Engineer: The target is a heavy metal-binding domain-containing protein from Enterococcaceae: MSTHEQNQDYYVKEILLSTGNVNRPYIVRDIAFATETFDLDVFNESSDLNELLSGVKQQLKERAASYGASAVINCHFDHNHINDGEHKYIKIFAYGTIVQYTQTTIG

The starting design is a 71-residue minibinder: DEIDLDALLEGELSPEQVEEIVEMIRRHMRARGAEVDPEMVRREVRRALRQPQAKEGLVFAYARYRAAQAQ

Predicted complex (target, then binder):
């Protein structure tokens, strides 16, 4: 297992996601969108929303990491249930603001 | 005033609809204390609208936003 892959995974885990602002000076780098779709007739729907959101949260963190950014703030998370008569789907949609702190982080 | 989801998903959104989505996002950010450049939001919204699943998410959020304004 390469050290490069582990370091990237560790860095992405350190990126903060917040549904609100942060009390630190920053510059805005971009906004980001993330989406994922689950087929509920196949997927085990134990109703753990945190597990269903993990993919879009990771997408937001990876997008921020591509900027060398510190956090994704003001995140919005949506879900929609779709039944097309044959399958039931849950569609997850999220967005947030990619920010880079202008001070060295502690730790 | 009624939103036709199938038409939005299959066709192009009007310039007015794109601007409403931009404002929807900027209002969300402003309510949480952040101002974001409208040109930055518009560029990213237009890019997302060219991606089918991201477009789907934006259109659903937009429809919900419009429904909340009508109440």
């Amino acid at each position: 297992m390469s050290t490069h892959e582990q370091n990237q995974d560790y860095y992405v885990k350190e990126i903060l996601l917040s549904t609100g602002n942060v009390n630190r000076p920053y510059i805005v780098r971009d906004i980001a969108f993330a989406t994922e779709t689950f087929d509920l007739d196949v997927f085990n729907e134990s109703s753990d929303l945190n597990e269903l959101l993990s993919g879009v949260k990771q997408q937001l963190k990876e997008r921020a990491a591509s900027y060398g950014a510190s956090a994704v703030i003001n995140c919005h998370f949506d879900h929609n249930h779709i039944n097309d008569g044959e399958h039931k789907y849950i569609k997850i949609f999220a967005y947030g603001t990619i920010v880079q702190y202008t001070q060295t982080t502690i730790g | 005033d009624e939103i036709d989801l199938d038409a939005l998903l299959e066709g192009e959104l009007s310039p007015e609809q794109v601007e409403e989505i931009v404002e929807m996002i900027r209002r969300h950010m402003r309510a949480r204390g952040a101002e974001v450049d409208p040109e930055m939001v518009r560029r990213e919204v237009r890019r997302a609208l060219r991606q089918p699943q991201a477009k789907e998410g934006l259109v659903f959020a937009y429809a919900r936003y419009r429904a909340a304004q009508a109440q």

Where do they meet?

Analyst: Binder helices 2, 3 and 4 lie across the target's strands, which present aromatic F33, F93 and Y95 along with charged D30, D78 and K91. Every structure and binding verdict here is computed, not measured.

Engineer: Binder Q53, in helix 4, hydrogen-bonds to target T37. How would Q53→D change engagement?

Analyst: It strengthens predicted engagement. D53 trades that bond for a salt bridge with target K91, and the charge pairing probably explains the gain. This candidate becomes the baseline.

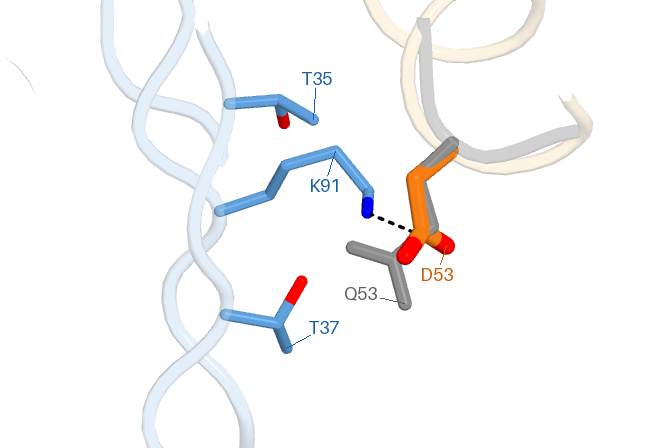
Q53→D near target T35, T37 and K91, with the old side chain gray, the new one orange and target residues blue. In every panel, a dashed line is a polar contact in that particular model; the discussion ignores those that don't recur across predictions.

Engineer: Binder A48, in helix 3, rests against target F33. Should I expect A48→I to boost binding?

Analyst: Yes, a boost is predicted. I48 reaches both target F33 and F93, so the larger hydrophobic side chain plausibly covers more aromatic surface. Binder L58 loses F33, but E44 gains it, and D53 adds a backbone hydrogen bond to target K91. The baseline now carries both substitutions.

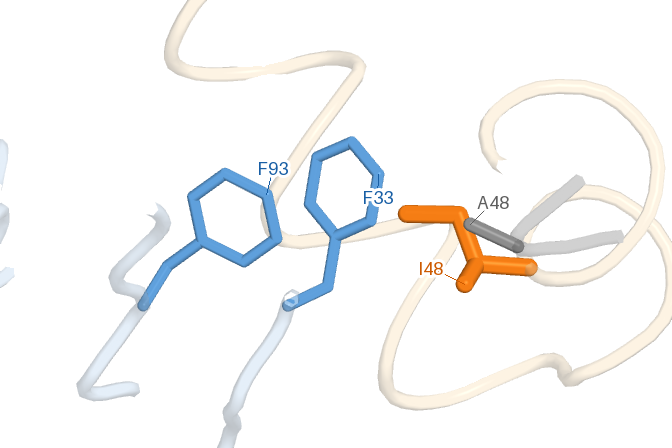
A48→I beside target F33 and F93.

Engineer: Binder L58, in helix 4, packs against target F93. Would L58→I hurt the grip?

Analyst: Yes, predicted binding weakens, so leucine stays. I58 touches both target F33 and F93, so the contacts don't explain the decline. Branching next to the backbone may suit this helical position less well.

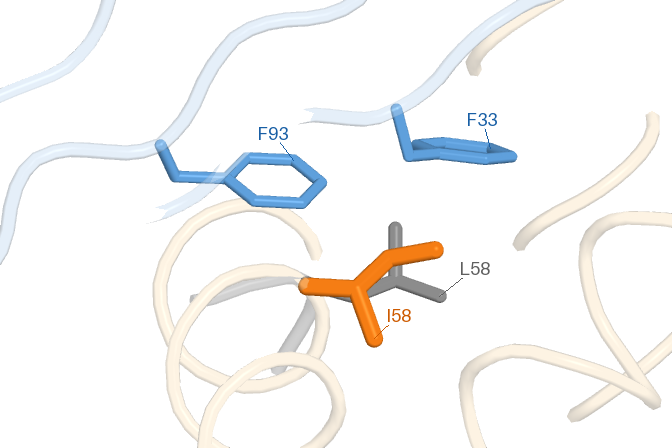
L58→I beside target F33 and F93.

Engineer: In helix 2, binder H28 hydrogen-bonds to the backbone of target N74 and lies against H76 and Y95. Could H28→I cost some grip?

Analyst: Yes, the predicted grip loosens sharply, and no reliable binding arrangement emerges. Isoleucine offers neither a side-chain hydrogen bond nor a flat ring, and either loss could matter. H28 stays.

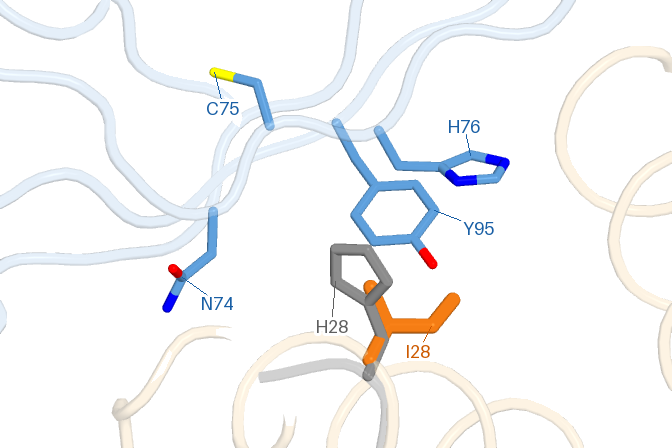
H28→I, overlaid on the earlier pose, near target N74, C75, H76 and Y95.

Engineer: Back to binder L58 and its contact with target F93. Any binding penalty from L58→E?

Analyst: Yes, a large predicted penalty, with the binder's placement left uncertain. Putting a charge against an aromatic ring is probably costly where leucine provides a nonpolar fit. The baseline stands.

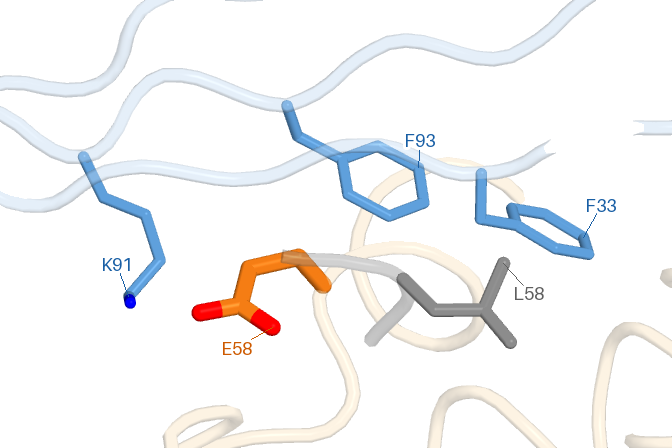
L58→E, overlaid on the earlier pose, near target F33, K91 and F93.

Engineer: Binder D53 holds target K91 through a salt bridge and a backbone hydrogen bond. Does D53→E strengthen binding?

Analyst: No, predicted binding gets far weaker, and the model has no trustworthy pose. The charge is unchanged, so aspartate's shorter reach seems to matter too. The original glutamine is as long as glutamate and is tolerated, though, so length alone is no explanation. D53 stays.

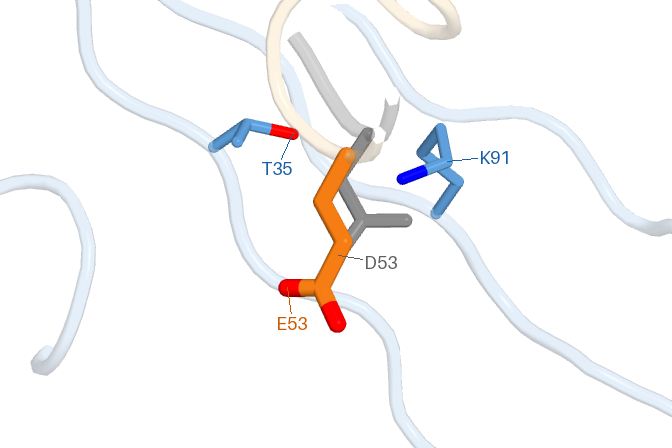
D53→E near target T35 and K91.

Engineer: Binder I25, in helix 2, sits against target F33 and Y95. How would I25→V change engagement?

Analyst: It greatly weakens predicted engagement, leaving no dependable docking. Valine is just one carbon smaller, which suggests that bridging these rings takes isoleucine's full reach. I25 is kept.

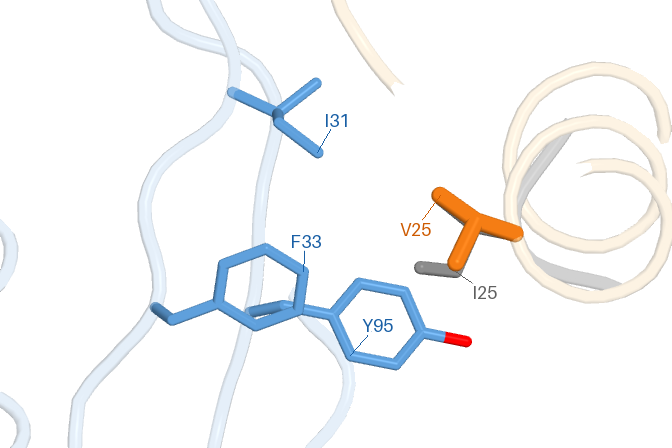
I25→V, overlaid on the earlier pose, near target I31, F33 and Y95.

Engineer: Binder G57, in helix 4, only grazes target K91 and F93. Should I expect G57→S to boost binding?

Analyst: No, expect a steep decline. S57 hydrogen-bonds to target T35 and contacts F93, but binder V45 loses target F33 and I48 loses F93. Even a small side chain may prop the helix away from the strands, so glycine remains.

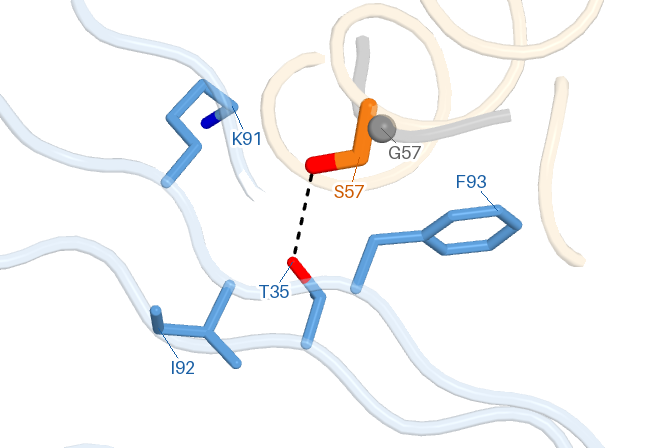
G57→S near target T35, K91, I92 and F93.

Engineer: One turn along, binder A61 touches target F93. Would A61→S hurt the grip?

Analyst: Yes, it is predicted to weaken binding. S61 keeps F93 and hydrogen-bonds to target D78, while binder R64 gains a bond to the target's H79 backbone and V45 loses target F33. The new bonds may not repay the cost of taking a hydroxyl out of water. A61 stays.

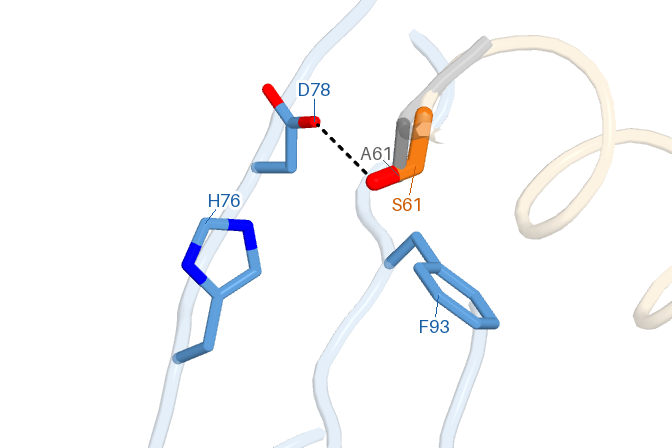
A61→S near target H76, D78 and F93.

Engineer: Binder M40, in helix 3, lies along target V28, R29 and D30. Could M40→E cost some grip?

Analyst: Yes, the modelled grip loosens drastically, with no convincing pose. Glutamate likely sacrifices nonpolar packing and brings negative charge close to target D30, despite the neighboring R29. Methionine is retained.

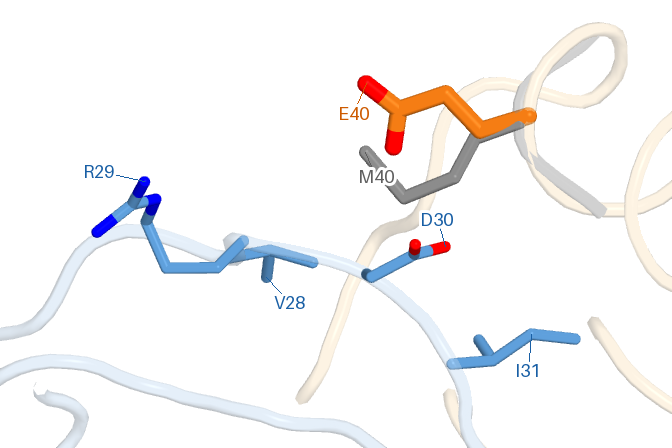
M40→E, overlaid on the earlier pose, near target V28, R29, D30 and I31.

Engineer: Binder R43, also in helix 3, forms a salt bridge with target D30. Any binding penalty from R43→K?

Analyst: Yes, a heavy one is predicted, and the docking becomes uncertain. Lysine keeps the charge, so arginine's reach and its ability to make paired hydrogen bonds may be what counts. R43 stays.

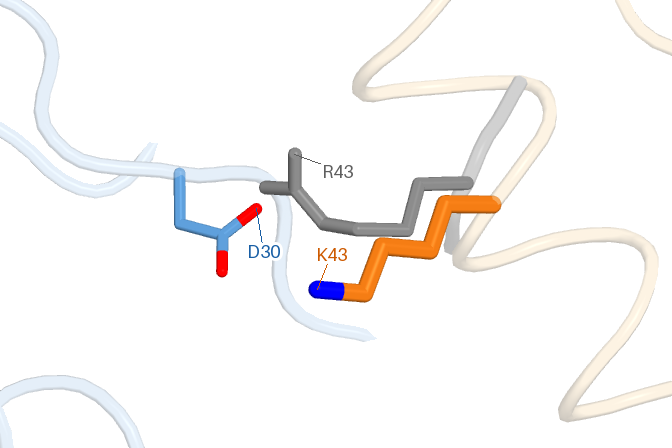
R43→K beside target D30.

Engineer: Binder A54, in helix 4, makes only slight contact with target T35 and F93. Does A54→L strengthen binding?

Analyst: Yes, it strengthens predicted binding. L54 packs across target F33, A34 and T35, and binder F60 gains contact with target K91. Binder E44 and V45 lose their packing on target F33, and I48 loses F93, but leucine apparently fills enough spare space to outweigh that. It joins D53 and I48 in the baseline.

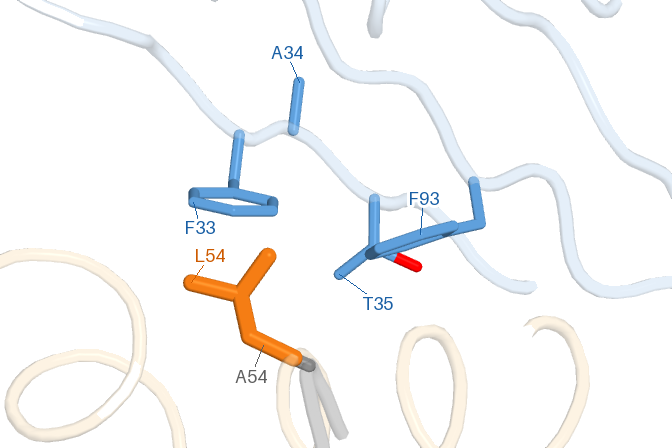
A54→L near target F33, A34, T35 and F93.

Engineer: Binder V45, in helix 3, now just brushes target F33. How would V45→I change engagement?

Analyst: It weakens predicted engagement. I45 does pack against F33, so the contacts offer no clear reason. With binder I25, I48 and L54 already around that ring, crowding is possible. Valine stays.

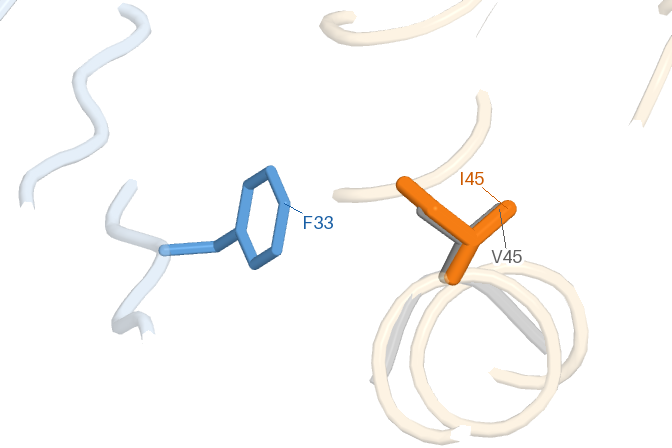
V45→I beside target F33.

Engineer: Binder L58 still rests on target F93. Should I expect L58→Q to boost binding?

Analyst: No, expect a severe decline, with no reliable placement. Glutamine is neutral, so charge is probably not glutamate's only problem here. Polar groups seem ill suited to this spot, and the baseline is unchanged.

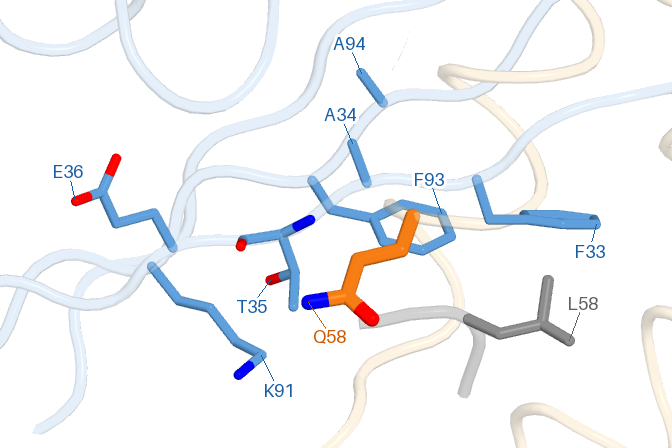
L58→Q, overlaid on the earlier pose, near target F33, T35, K91 and F93.

Engineer: Binder G33, in the loop after helix 2, makes a backbone hydrogen bond to target N21. Would G33→Y hurt the grip?

Analyst: Yes, predicted binding is far weaker. Y33 finds no lasting target contact. Binder R32 loses its backbone bond to target N21 and its packing on N74, while H28 swaps its bond to the N74 backbone for one to target Y95. Binder L54 gains target F93, but glycine probably permits a turn that tyrosine disturbs. G33 stays.

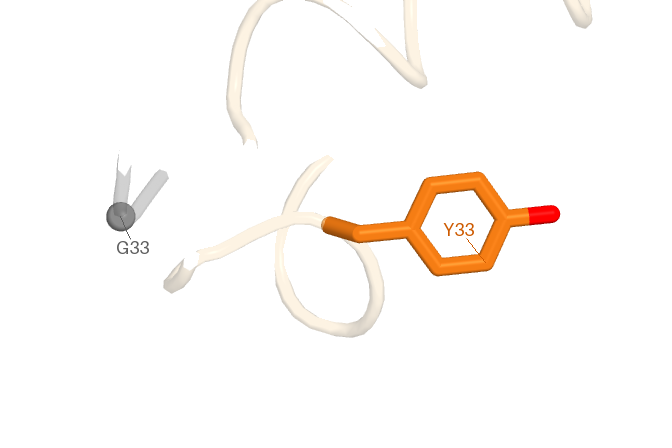
G33→Y, with the old binder overlaid on the new pose and no target residue close enough to draw.

Engineer: Take binder L58 against target F93 again. Could L58→F cost some grip?

Analyst: Yes, the predicted grip loosens greatly, and no credible pose remains. Phenylalanine is hydrophobic but perhaps too bulky. Alongside isoleucine, glutamate and glutamine, it suggests this position needs leucine's shape as well as its nonpolar character.

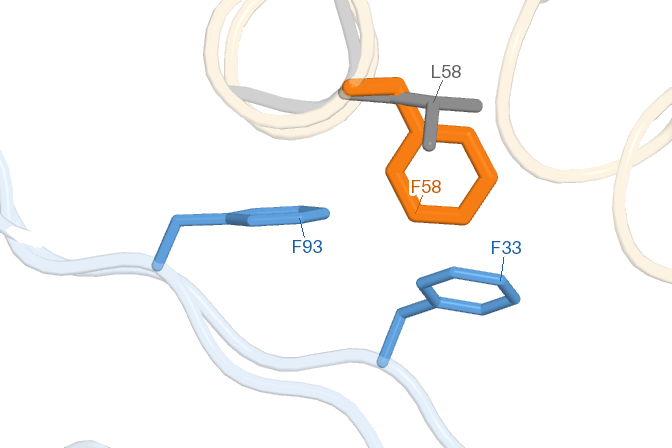
L58→F, overlaid on the earlier pose, near target F33 and F93.

Engineer: Which design comes out best overall?

Analyst: The one carrying A48→I + Q53→D + A54→L. It is predicted to bind far better than the start, with a confidently modelled interface: DEIDLDALLEGELSPEQVEEIVEMIRRHMRARGAEVDPEMVRREVRRILRQPDLKEGLVFAYARYRAAQAQ

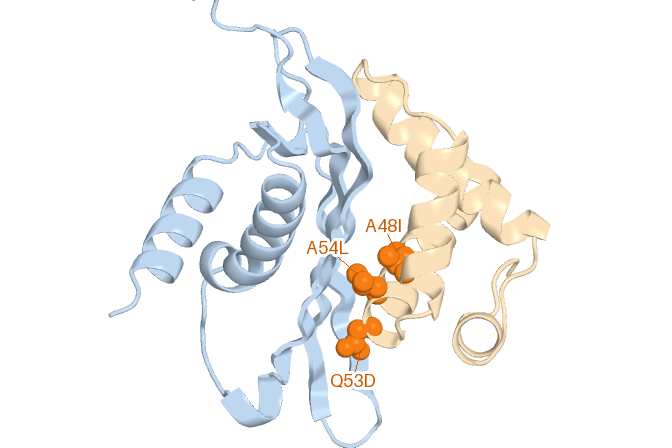
The final complex, with the target pale blue, the binder pale orange and the side chains that differ from the start as orange spheres.

Engineer: So what does this target want from a binder?

Analyst: The predictions favor closely fitted hydrophobic side chains over its strands. Binder I25, I48 and L54 gather around target F33, L58 and A61 cover F93, I25 and M29 meet Y95, and M40 lies along target V28 to D30.

Around that core, they favor specific polar partners: binder H28 for the target's N74 backbone, R43 for target D30, and D53 beside target K91. In the final model, D53 keeps only its backbone bond to K91, and binder E56 supplies the salt bridge. Binder E44 and R64 also pair with target R63 and D78 respectively, though those pairs go untested.

They favor keeping glycine at binder positions 33 and 57, and avoiding polar replacements at 40, 58 and 61. Extra bulk is predicted to help at 48 and 54 but hurt at 45 and 58. Even conservative substitutions at 25, 43 and 53 carry large predicted penalties, so matching the charge or adding a contact is not enough unless the shape also fits.